# Mutating a minibinder against ribosomal protein bS6

A tyrosine on a loop is the landmark of this site on small ribosomal subunit protein bS6, from the Patescibacteria group. Nearby lies a β-sheet whose hydrophobic face is bordered by charged residues.

Target sequence: MNRNYELVVILDPELKAEEQEKLLSKIKKQIAEAEGAIAEAKELGKKELAYPIRKKKAGIFYVFNFSLTSEKAASLEQKLRMEEQVLRFLLVVKETPLDKKEGDKGGK

Starting minibinder, 87 residues: GFYKIRLRTRASPEEAERAKLDMLMLIAQFAGEAGAPNRAKLKREGEIQRFEFLIAEELGEDRVRIVREHAAERDFEELLSVEPEPQ

Structure prediction before any mutation:
């Protein structure tokens, strides 16, 4: 079952344009290989961070929107953790009334 | 443990998109730090959008304060809910 995700990625602000494009292409391929819908990257721009991350005071922000199964989203998450040029990322699951949560575990 | 943070806004979908993106850009900065999940939930219920995410307790209350300040700057009209998550 596919779910809708929004992925926020914060890139190293010192990346050259060529390096940025290569990293973005890699992320899009990982989403496609996970059988996700074609991802579109929306550039939110270079922004100051609320606090320094890896001594960087700014980051380049992107947002991707796509659909994946939860298993494939977890695989994508692990691949993103291995990207050194990614300062941070956040994978947002967008819940709708038709999305069901069957994985309930009662206490005990 | 984690602080569970819930935010909401009553802005129209068009007006809320910018506020949503601004908050997601902030929340993303905490993701993965000190073992916190790289995950958040977004639920839409009519005109209300709700965000739920976790911040590691090891980072201290300073992170929660930053979230509260940014939420206030963006005219969120709802209380910020902060609860320890024992799991």
């Amino acid at each position: 079952m596919n779910r809708n995700y929004e992925l926020v990625v914060i890139l190293d602000p010192e990346l050259k344009a060529e390096e940025q494009e290569k990293l973005l292409s890699k992320i899009k391929k990982q989403i496609a290989e996970a059988e996700g819908a074609i991802a579109e990257a929306k550039e939110l721009g270079k922004k100051e961070l609320a606090y320094p991350i890896r001594k960087k005071k700014a980051g380049i922000f992107y947002v991707f929107n796509f659909s994946l199964t939860s298993e494939k989203a977890a695989s994508l998450e692990q691949k993103l953790r291995m990207e050194e040029q990614v300062l941070r990322f956040l994978l947002v699951v967008k819940e709708t009334p038709l999305d069901k949560k069957e994985g309930d575990k009662g206490g005990k | 443990g984690f602080y569970k943070i819930r935010l909401r806004t009553r802005a129209s979908p068009e007006e809320a998109e910018r506020a949503k993106l601004d908050m997601l850009m902030l929340i993303a900065q905490f993701a993965g730090e000190a073992g916190a999940p790289n995950r958040a939930k977004l639920k839409r219920e009519g005109e209300i959008q709700r965000f739920e995410f976790l911040i590691a307790e090891e980072l201290g209350e300073d992170r929660v304060r930053i979230v509260r300040e940014h939420a206030a700057e963006r005219d969120f009209e709802e209380l910020l809910s902060v609860e320890p998550e024992p799991q």

The structures, and every verdict on whether binding rises, falls or holds, are computed rather than measured.

The binder's first helix crosses target V8, I10 and L90 and ends beside that tyrosine, Y51. A loop then leads into the binder's second strand, which pairs with the target backbone from L91 to E95. Every mutation is in the binder and is made on the best design so far, the parent sequence.

## Step 1: L24→A, L42→Y

L24, in the first helix, rests on target E6, V8 and V92. L42, in the second strand, pairs with target V93 and E95 and lies against K94. Together the mutations are predicted to strengthen binding, and both enter the parent sequence.

A24 only grazes target V8 and L90, while Y42 keeps the leucine's contacts. An aromatic ring may suit the long aliphatic stem of target K94, but neither mutation can be credited separately.

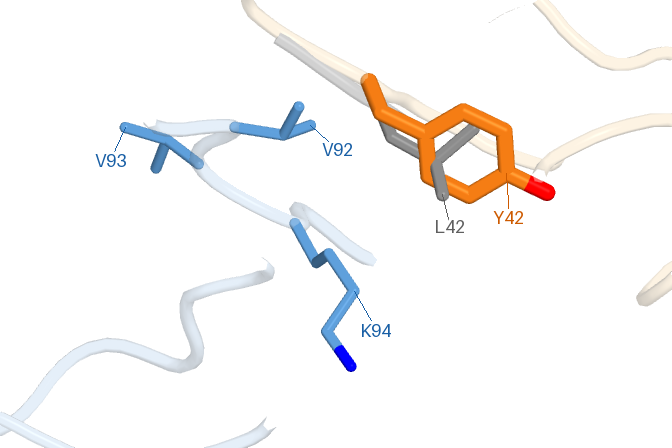
L42→Y beside target V92, V93 and K94, with the old side chain gray, the new one orange and target residues blue. Dashes in these pictures mark polar contacts in a single prediction; the text follows the consensus of the predictions, so the two can differ.

## Step 2: A24→L, M25→I, A28→W, K43→H

In the first helix, A24 skims target V8 and L90, M25 meets L44, K47 and F61, and A28 sits on V8, I10 and L90. On the strand, K43 brushes target E95. The set is predicted to be severely damaging.

The binder shifts: W28 reaches target R88 and F89, I25 retains only F61, and binder I27 leaves target L90. Tryptophan probably needs more room than the space under the helix offers.

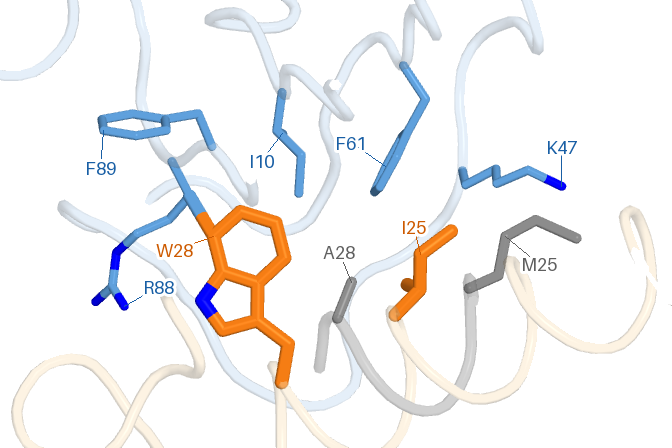
A28→W and M25→I with target I10, K47, F61, R88 and F89, the old binder overlaid on the new pose.

## Step 3: R39→V, Y42→L

Both sit on the pairing strand, where R39 forms a salt bridge with target E77 and touches L91, and Y42 lies along target K94. This variant underperforms badly in silico.

V39 gives up the salt bridge and hardly reaches the target, while L42 preserves the backbone pairing and adds target V92. Binder A28 also loses target L90, and binder R63 loses Y51. These scattered changes offer no clear explanation for so large a drop.

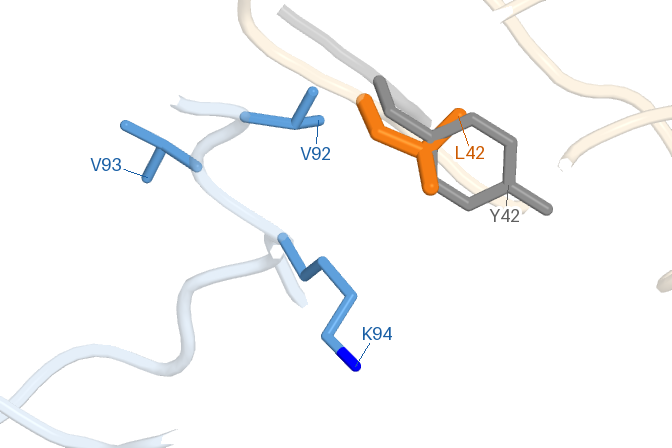
Y42→L with target V92, V93 and K94.

## Step 4: A28→L, F30→M

A28 faces target V8, I10 and L90, and F30, at the end of the helix, leans on target Y51. The pair is predicted to destabilize the complex substantially.

M30 still meets the tyrosine, and L28 extends to target R88 and F89. However, binder I27 loses target L90 and binder Q29 loses its backbone hydrogen bond to Y51. The extra bulk at 28 may prop the helix away from its neighbours' contacts.

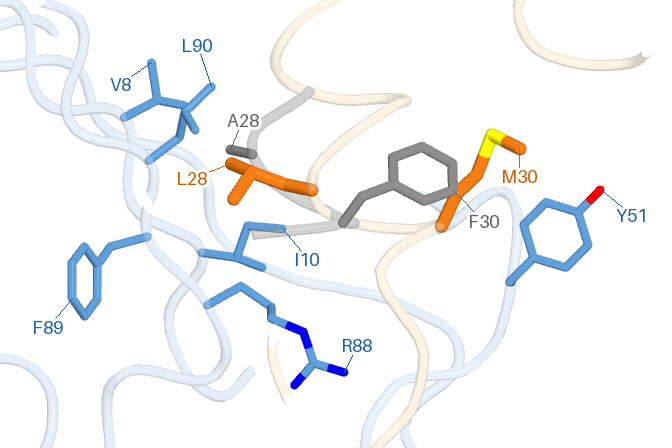
A28→L and F30→M among target V8, I10, Y51, R88, F89 and L90.

## Step 5: E45→D, H70→F

E45, in the second strand, just reaches target P97, while H70, in the second helix, contacts target A50. These mutations are expected to hurt.

Neither replacement keeps a consistent hold on the target. Losing these peripheral contacts is a plausible cause, although their shares cannot be separated.

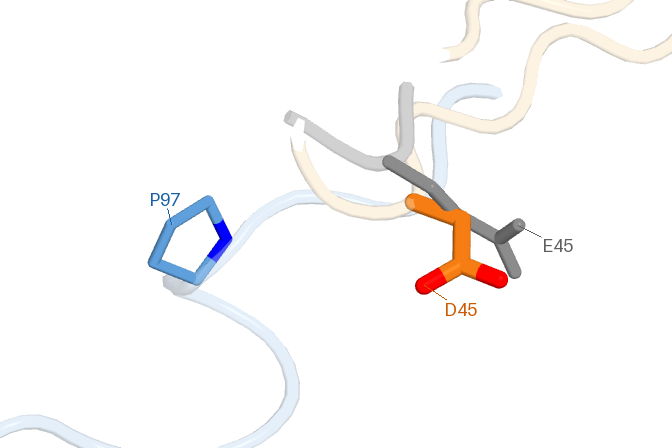
E45→D with target P97.

## Step 6: L21→Q, L26→I, F30→Y, A31→L

Along the first helix, L21 touches target V63, L26 grazes A50 and F30 meets Y51. In the following loop, A31 rests on target L90 and hydrogen-bonds through its backbone to R88. The combination is predicted to weaken binding sharply.

Y30 adds target A50, but Q21 and L31 make only glancing contact and I26 makes none that lasts. Binder Q29 and E33 both lose hydrogen bonds to target Y51. A polar group on a hydrophobic patch and a bulkier loop could each contribute.

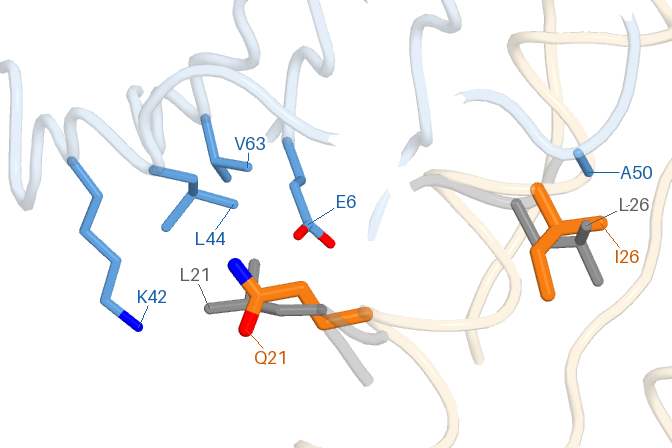
L21→Q and L26→I with target E6, K42, L44, A50 and V63.

## Step 7: Q29→W, A40→V

Q29, late in the first helix, nestles among target I10, L49 and F61. Its side chain hydrogen-bonds to the backbone of target A50, and its own backbone to Y51 and R88. A40 sits on target L90 and pairs with L91 and V93. The variant is predicted to be highly damaging.

No reliable binding arrangement emerges, so there are no new contacts to interpret. One possibility is that an indole cannot fit the glutamine's niche.

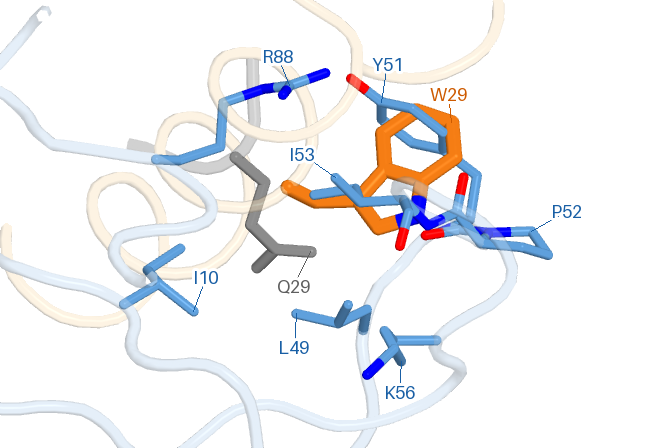
Q29→W, with the variant superposed on the earlier design's pose, beside target I10, L49, Y51, P52, I53, K56 and R88.

## Step 8: I27→L, A28→V, F30→Y, Y42→L

I27 and A28 share target L90, with A28 also on V8 and I10. F30 contacts target Y51, and Y42 holds the V93–E95 stretch. This set is expected to hurt considerably.

V28 spreads to target R88 and F89, L27 nearly loses L90, and L42 disengages. Y30 stays on target Y51, but binder E33 abandons it for a salt bridge with target R54. Even valine may be too large at 28, and β-branching suits helices poorly, though the other mutations cloud that reading.

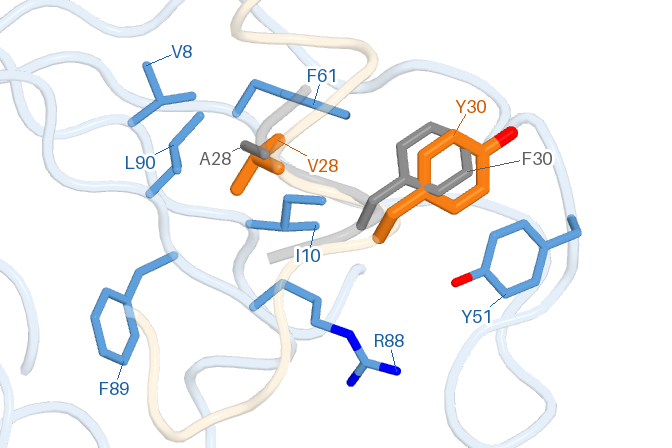
A28→V and F30→Y with target V8, I10, Y51, F61, R88, F89 and L90.

## Step 9: A40→V, R63→F

A40 lies against target L90 within the strand pairing, and R63 reaches from the second helix to target Y51. The result is predicted to destabilize the complex.

V40 keeps its backbone bonds and adds target V92. F63, however, leaves the target, and binder E33 also lets go of Y51. A looser hold on the tyrosine may outweigh the added hydrophobic contact.

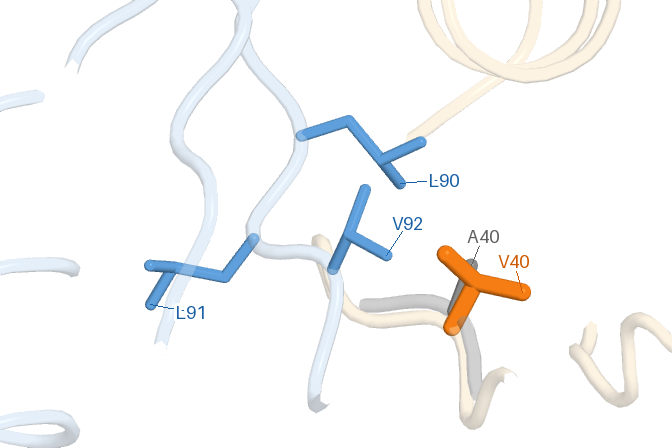
A40→V against target L90, L91 and V92.

## Step 10: E15→D, A24→L, G60→L, E77→M

A24 lightly touches target V8 and L90. Binder E15, G60 and E77, in the first helix, second helix and fourth strand, have no lasting target contact. This variant outperforms the parent sequence in silico, and all its mutations are carried forward.

The restored L24 again covers target E6, V8 and V92, while binder E33 gains contact with target R88 and binder I66 with Y51. Fuller coverage of the sheet may help. The other replacements remain off the interface but could act through the fold, since leucine, for instance, favors a helix more than glycine does.

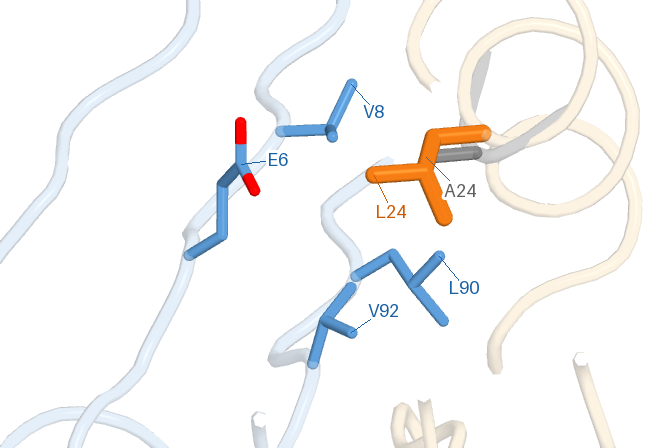
A24→L with target E6, V8, L90 and V92.

## Step 11: L7→I, Y42→L, R44→M, P84→A

Of these strand residues, only Y42 engages the target, at V93, K94 and E95. The mutations are predicted to be tolerated, with no clear gain, so the parent sequence stays.

L42 reproduces the tyrosine's contacts, and M44 adds a backbone hydrogen bond with target E95. Main-chain pairing may make this stretch permissive, at least in this background.

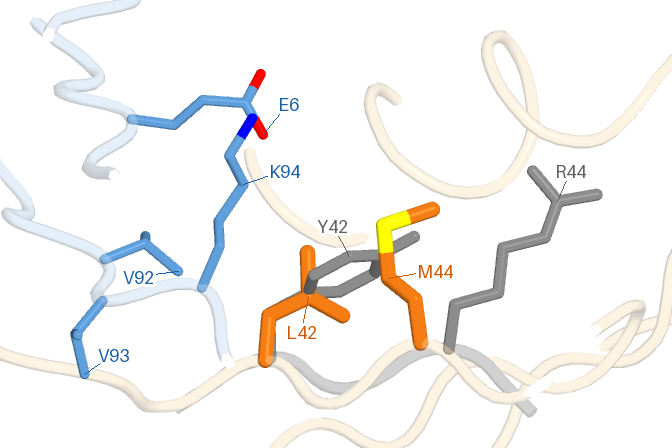
Y42→L and R44→M with target E6, V92, V93 and K94.

## Step 12: Q29→W, A40→Y

Q29 now lies among target L49, I53 and F61, still hydrogen-bonded to A50, Y51 and R88. A40 touches target L90 and pairs with L91 and V93. The two aromatics are predicted to weaken binding greatly.

W29 bonds to the backbone of target Y51 but drops the links to A50 and R88. Y40 gains a hydrogen bond to target E6 while losing the pairing with V93. Binder L24 and M25 also shed contacts, suggesting that the large rings disturb how the helix sits.

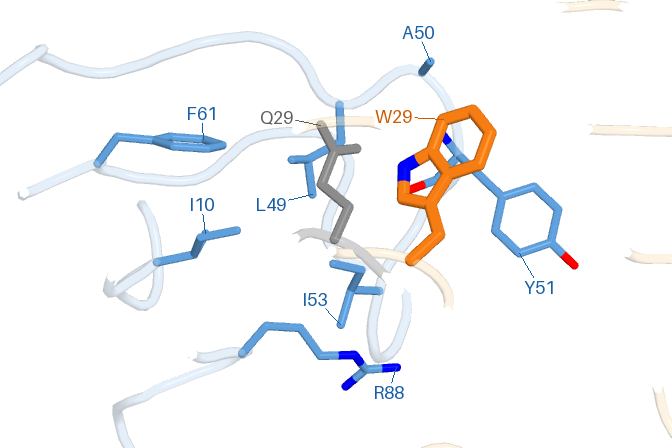
Q29→W among target I10, L49, A50, Y51, I53, F61 and R88.

## Step 13: L24→F, F30→I

L24 covers target E6, V8 and V92, and F30 abuts target Y51. This exchange is expected neither to help nor to hurt appreciably, and it is not kept.

F24 occupies the same patch, which apparently has room for a ring. I30 only skims target Y51, and binder E33 loses its hydrogen bond there. New backbone hydrogen bonds from binder A36 and N38 to target R81 and E77 may compensate.

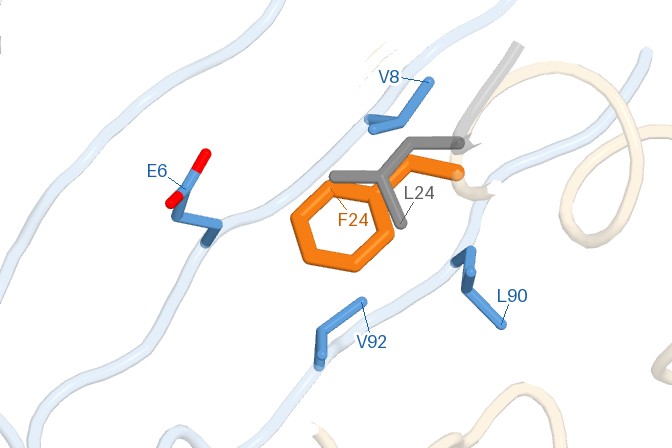
L24→F over target E6, V8, L90 and V92.

## Step 14: A31→D, R39→Y, Y42→M, R44→V

A31 rests on target L90, R39 bridges to target E77, Y42 lies along target K94, and R44 has no regular partner. The variant underperforms in silico.

D31 moves to target R88 and F89, and Y39 trades the salt bridge for contact with target V93. M42 keeps the pairing, and V44 brushes target E95 and P97. Binder E33 stops lying against target Y51 and R88, perhaps because the nearby new charge rearranges the loop.

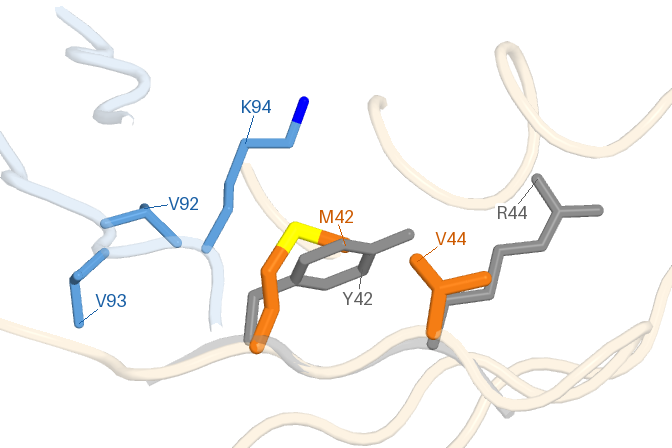
Y42→M and R44→V with target V92, V93 and K94.

## Step 15: Q29→D, F30→Y, K43→L, R44→E

Q29 ties the target's L49–I53 loop to F61 and R88, with F30 beside it on Y51. K43 sits near the like charge of target K100, and R44 is unengaged. The set is predicted to be strongly damaging.

L43 finds contacts along target E95, T96, P97 and K100. But D29, though bonded to the backbone of target A50 and Y51, loses I53, F61 and R88, and Y30 disengages. Aspartate is probably too short, and costly to bury in this largely nonpolar niche.

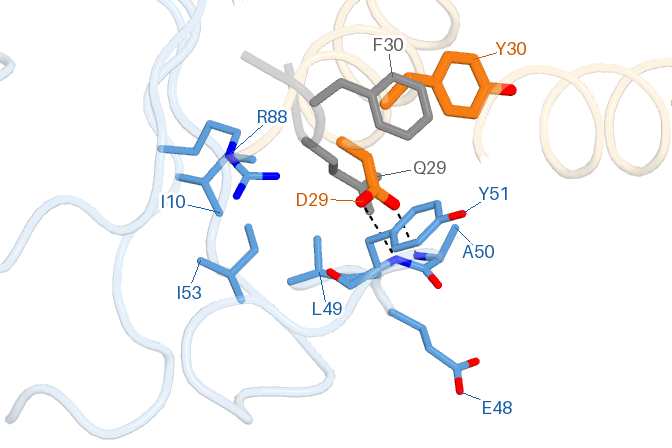
Q29→D and F30→Y with target I10, E48, L49, A50, Y51, I53 and R88.

## Step 16: E17→F, Q29→R

E17, early in the first helix, lies close to the similarly charged target E6. Q29 hydrogen-bonds to target A50 from its place among L49, I53 and F61. The pair is predicted to destabilize the complex markedly.

F17 removes the like-charge pairing and meets target K42. R29 keeps its main-chain bonds, but its side chain switches to the backbone of target E48 and leaves I53 and F61. Arginine seems to overshoot the spot that glutamine fits.

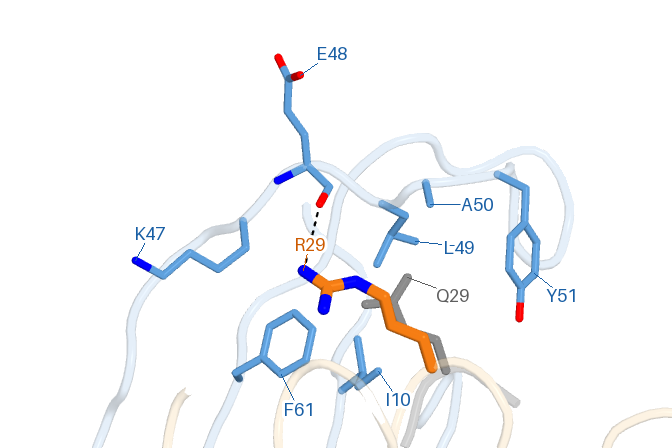
Q29→R with target I10, K47, E48, L49, A50, Y51 and F61.

## Step 17: A28→E, N38→L

A28 sits on target V8, I10 and L90. N38, in the loop before the pairing strand, touches target F89 and hydrogen-bonds to the backbone of F89 and L91. These mutations are expected to hurt badly.

E28 bonds to the backbone of target I10 and F89, which is unlikely to repay the burial of a carboxylate in a tight hydrophobic space. L38 reaches target R81 and E77 but cannot make the asparagine's side-chain bond to F89.

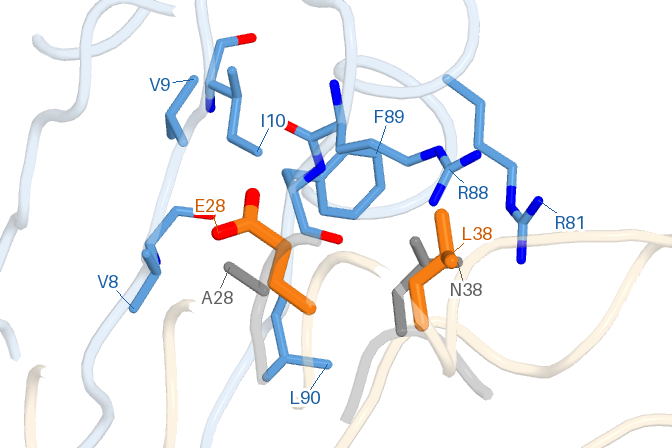
A28→E and N38→L with target V8, V9, I10, R81, R88, F89 and L90.

## Step 18: K20→R, A28→I, Q29→V, E33→S

In the first helix, K20 forms a salt bridge with target E6, A28 faces the hydrophobic sheet and Q29 bonds to target A50, Y51 and R88. Loop residue E33 hydrogen-bonds to target Y51 and bridges to R88. The variant underperforms by a wide margin in silico.

R20 preserves its salt bridge, but V29 loses the bonds to target A50 and Y51, and S33 only grazes R88. I28 extends to target R88 and F89, while binder L24 and M25 lose sheet contacts. Crowding and missing polar interactions probably act together.

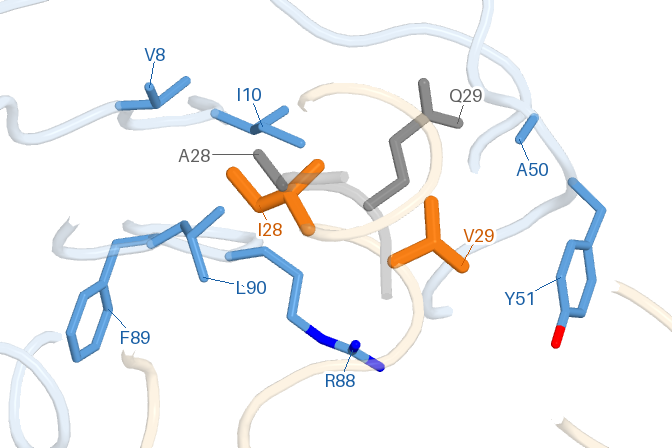
Q29→V and A28→I with target V8, I10, A50, Y51, R88, F89 and L90.

## Step 19: M25→I, R39→V

M25 lies against target L44, K47 and F61, and R39 makes its salt bridge with target E77. The pair is predicted to be tolerated without being advantageous, and the parent sequence is unchanged.

I25 keeps the methionine's partners, while V39 makes only faint contact. The salt bridge thus appears dispensable here, which cautions against blaming step 3 on R39→V alone.

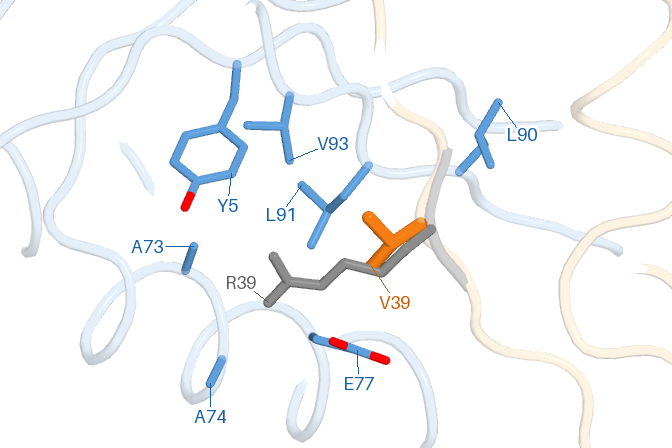
R39→V with target Y5, A73, A74, E77, L90, L91 and V93.

## The final design

The best design comes from step 10: GFYKIRLRTRASPEDAERAKLDMLMLIAQFAGEAGAPNRAKYKREGEIQRFEFLIAEELLEDRVRIVREHAAERDFMELLSVEPEPQ

It differs from the start by E15→D, L42→Y, G60→L and E77→M, position 24 having returned to leucine. It far outperforms the starting binder in silico, and its interface is modelled with confidence. Only Y42 among the changed residues contacts the target, so direct contacts do not fully explain the gain.

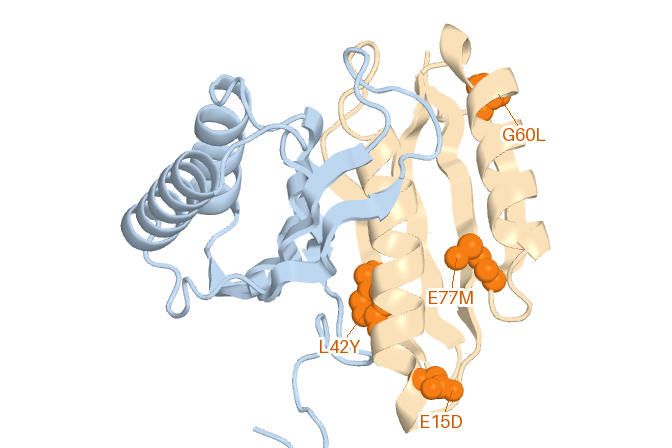
The final complex, with the target pale blue, the binder pale orange and side chains that differ from the start as orange spheres.

## What this target wants from a binder

The predictions favor a helix seated closely on the target's sheet, with alanine at binder position 28 over target V8, I10 and L90, and glutamine at 29 reaching the backbone of target A50. Every variant that enlarges the first or replaces the second fares far worse, although each carries other mutations too.

Around this core, the favored designs have hydrophobic side chains at binder 21, 24, 25 and 27, with some latitude at 24 and 25, and a small residue at 31. Binder F30, E33, R63 and I66 surround target Y51, and binder K20 complements target E6. Binder N38, A40 and Y42 pair with the target backbone from L91 to E95, and the side chains at 39 and 42 can vary in some backgrounds.

The predictions argue against bulk or charge at binder 28, a change of length or charge at 29 and, less firmly, larger residues at 31 and 40. Extra contacts are not expected to pay when they cost the helix its close fit or its hydrogen bonds to the target's Y51 loop.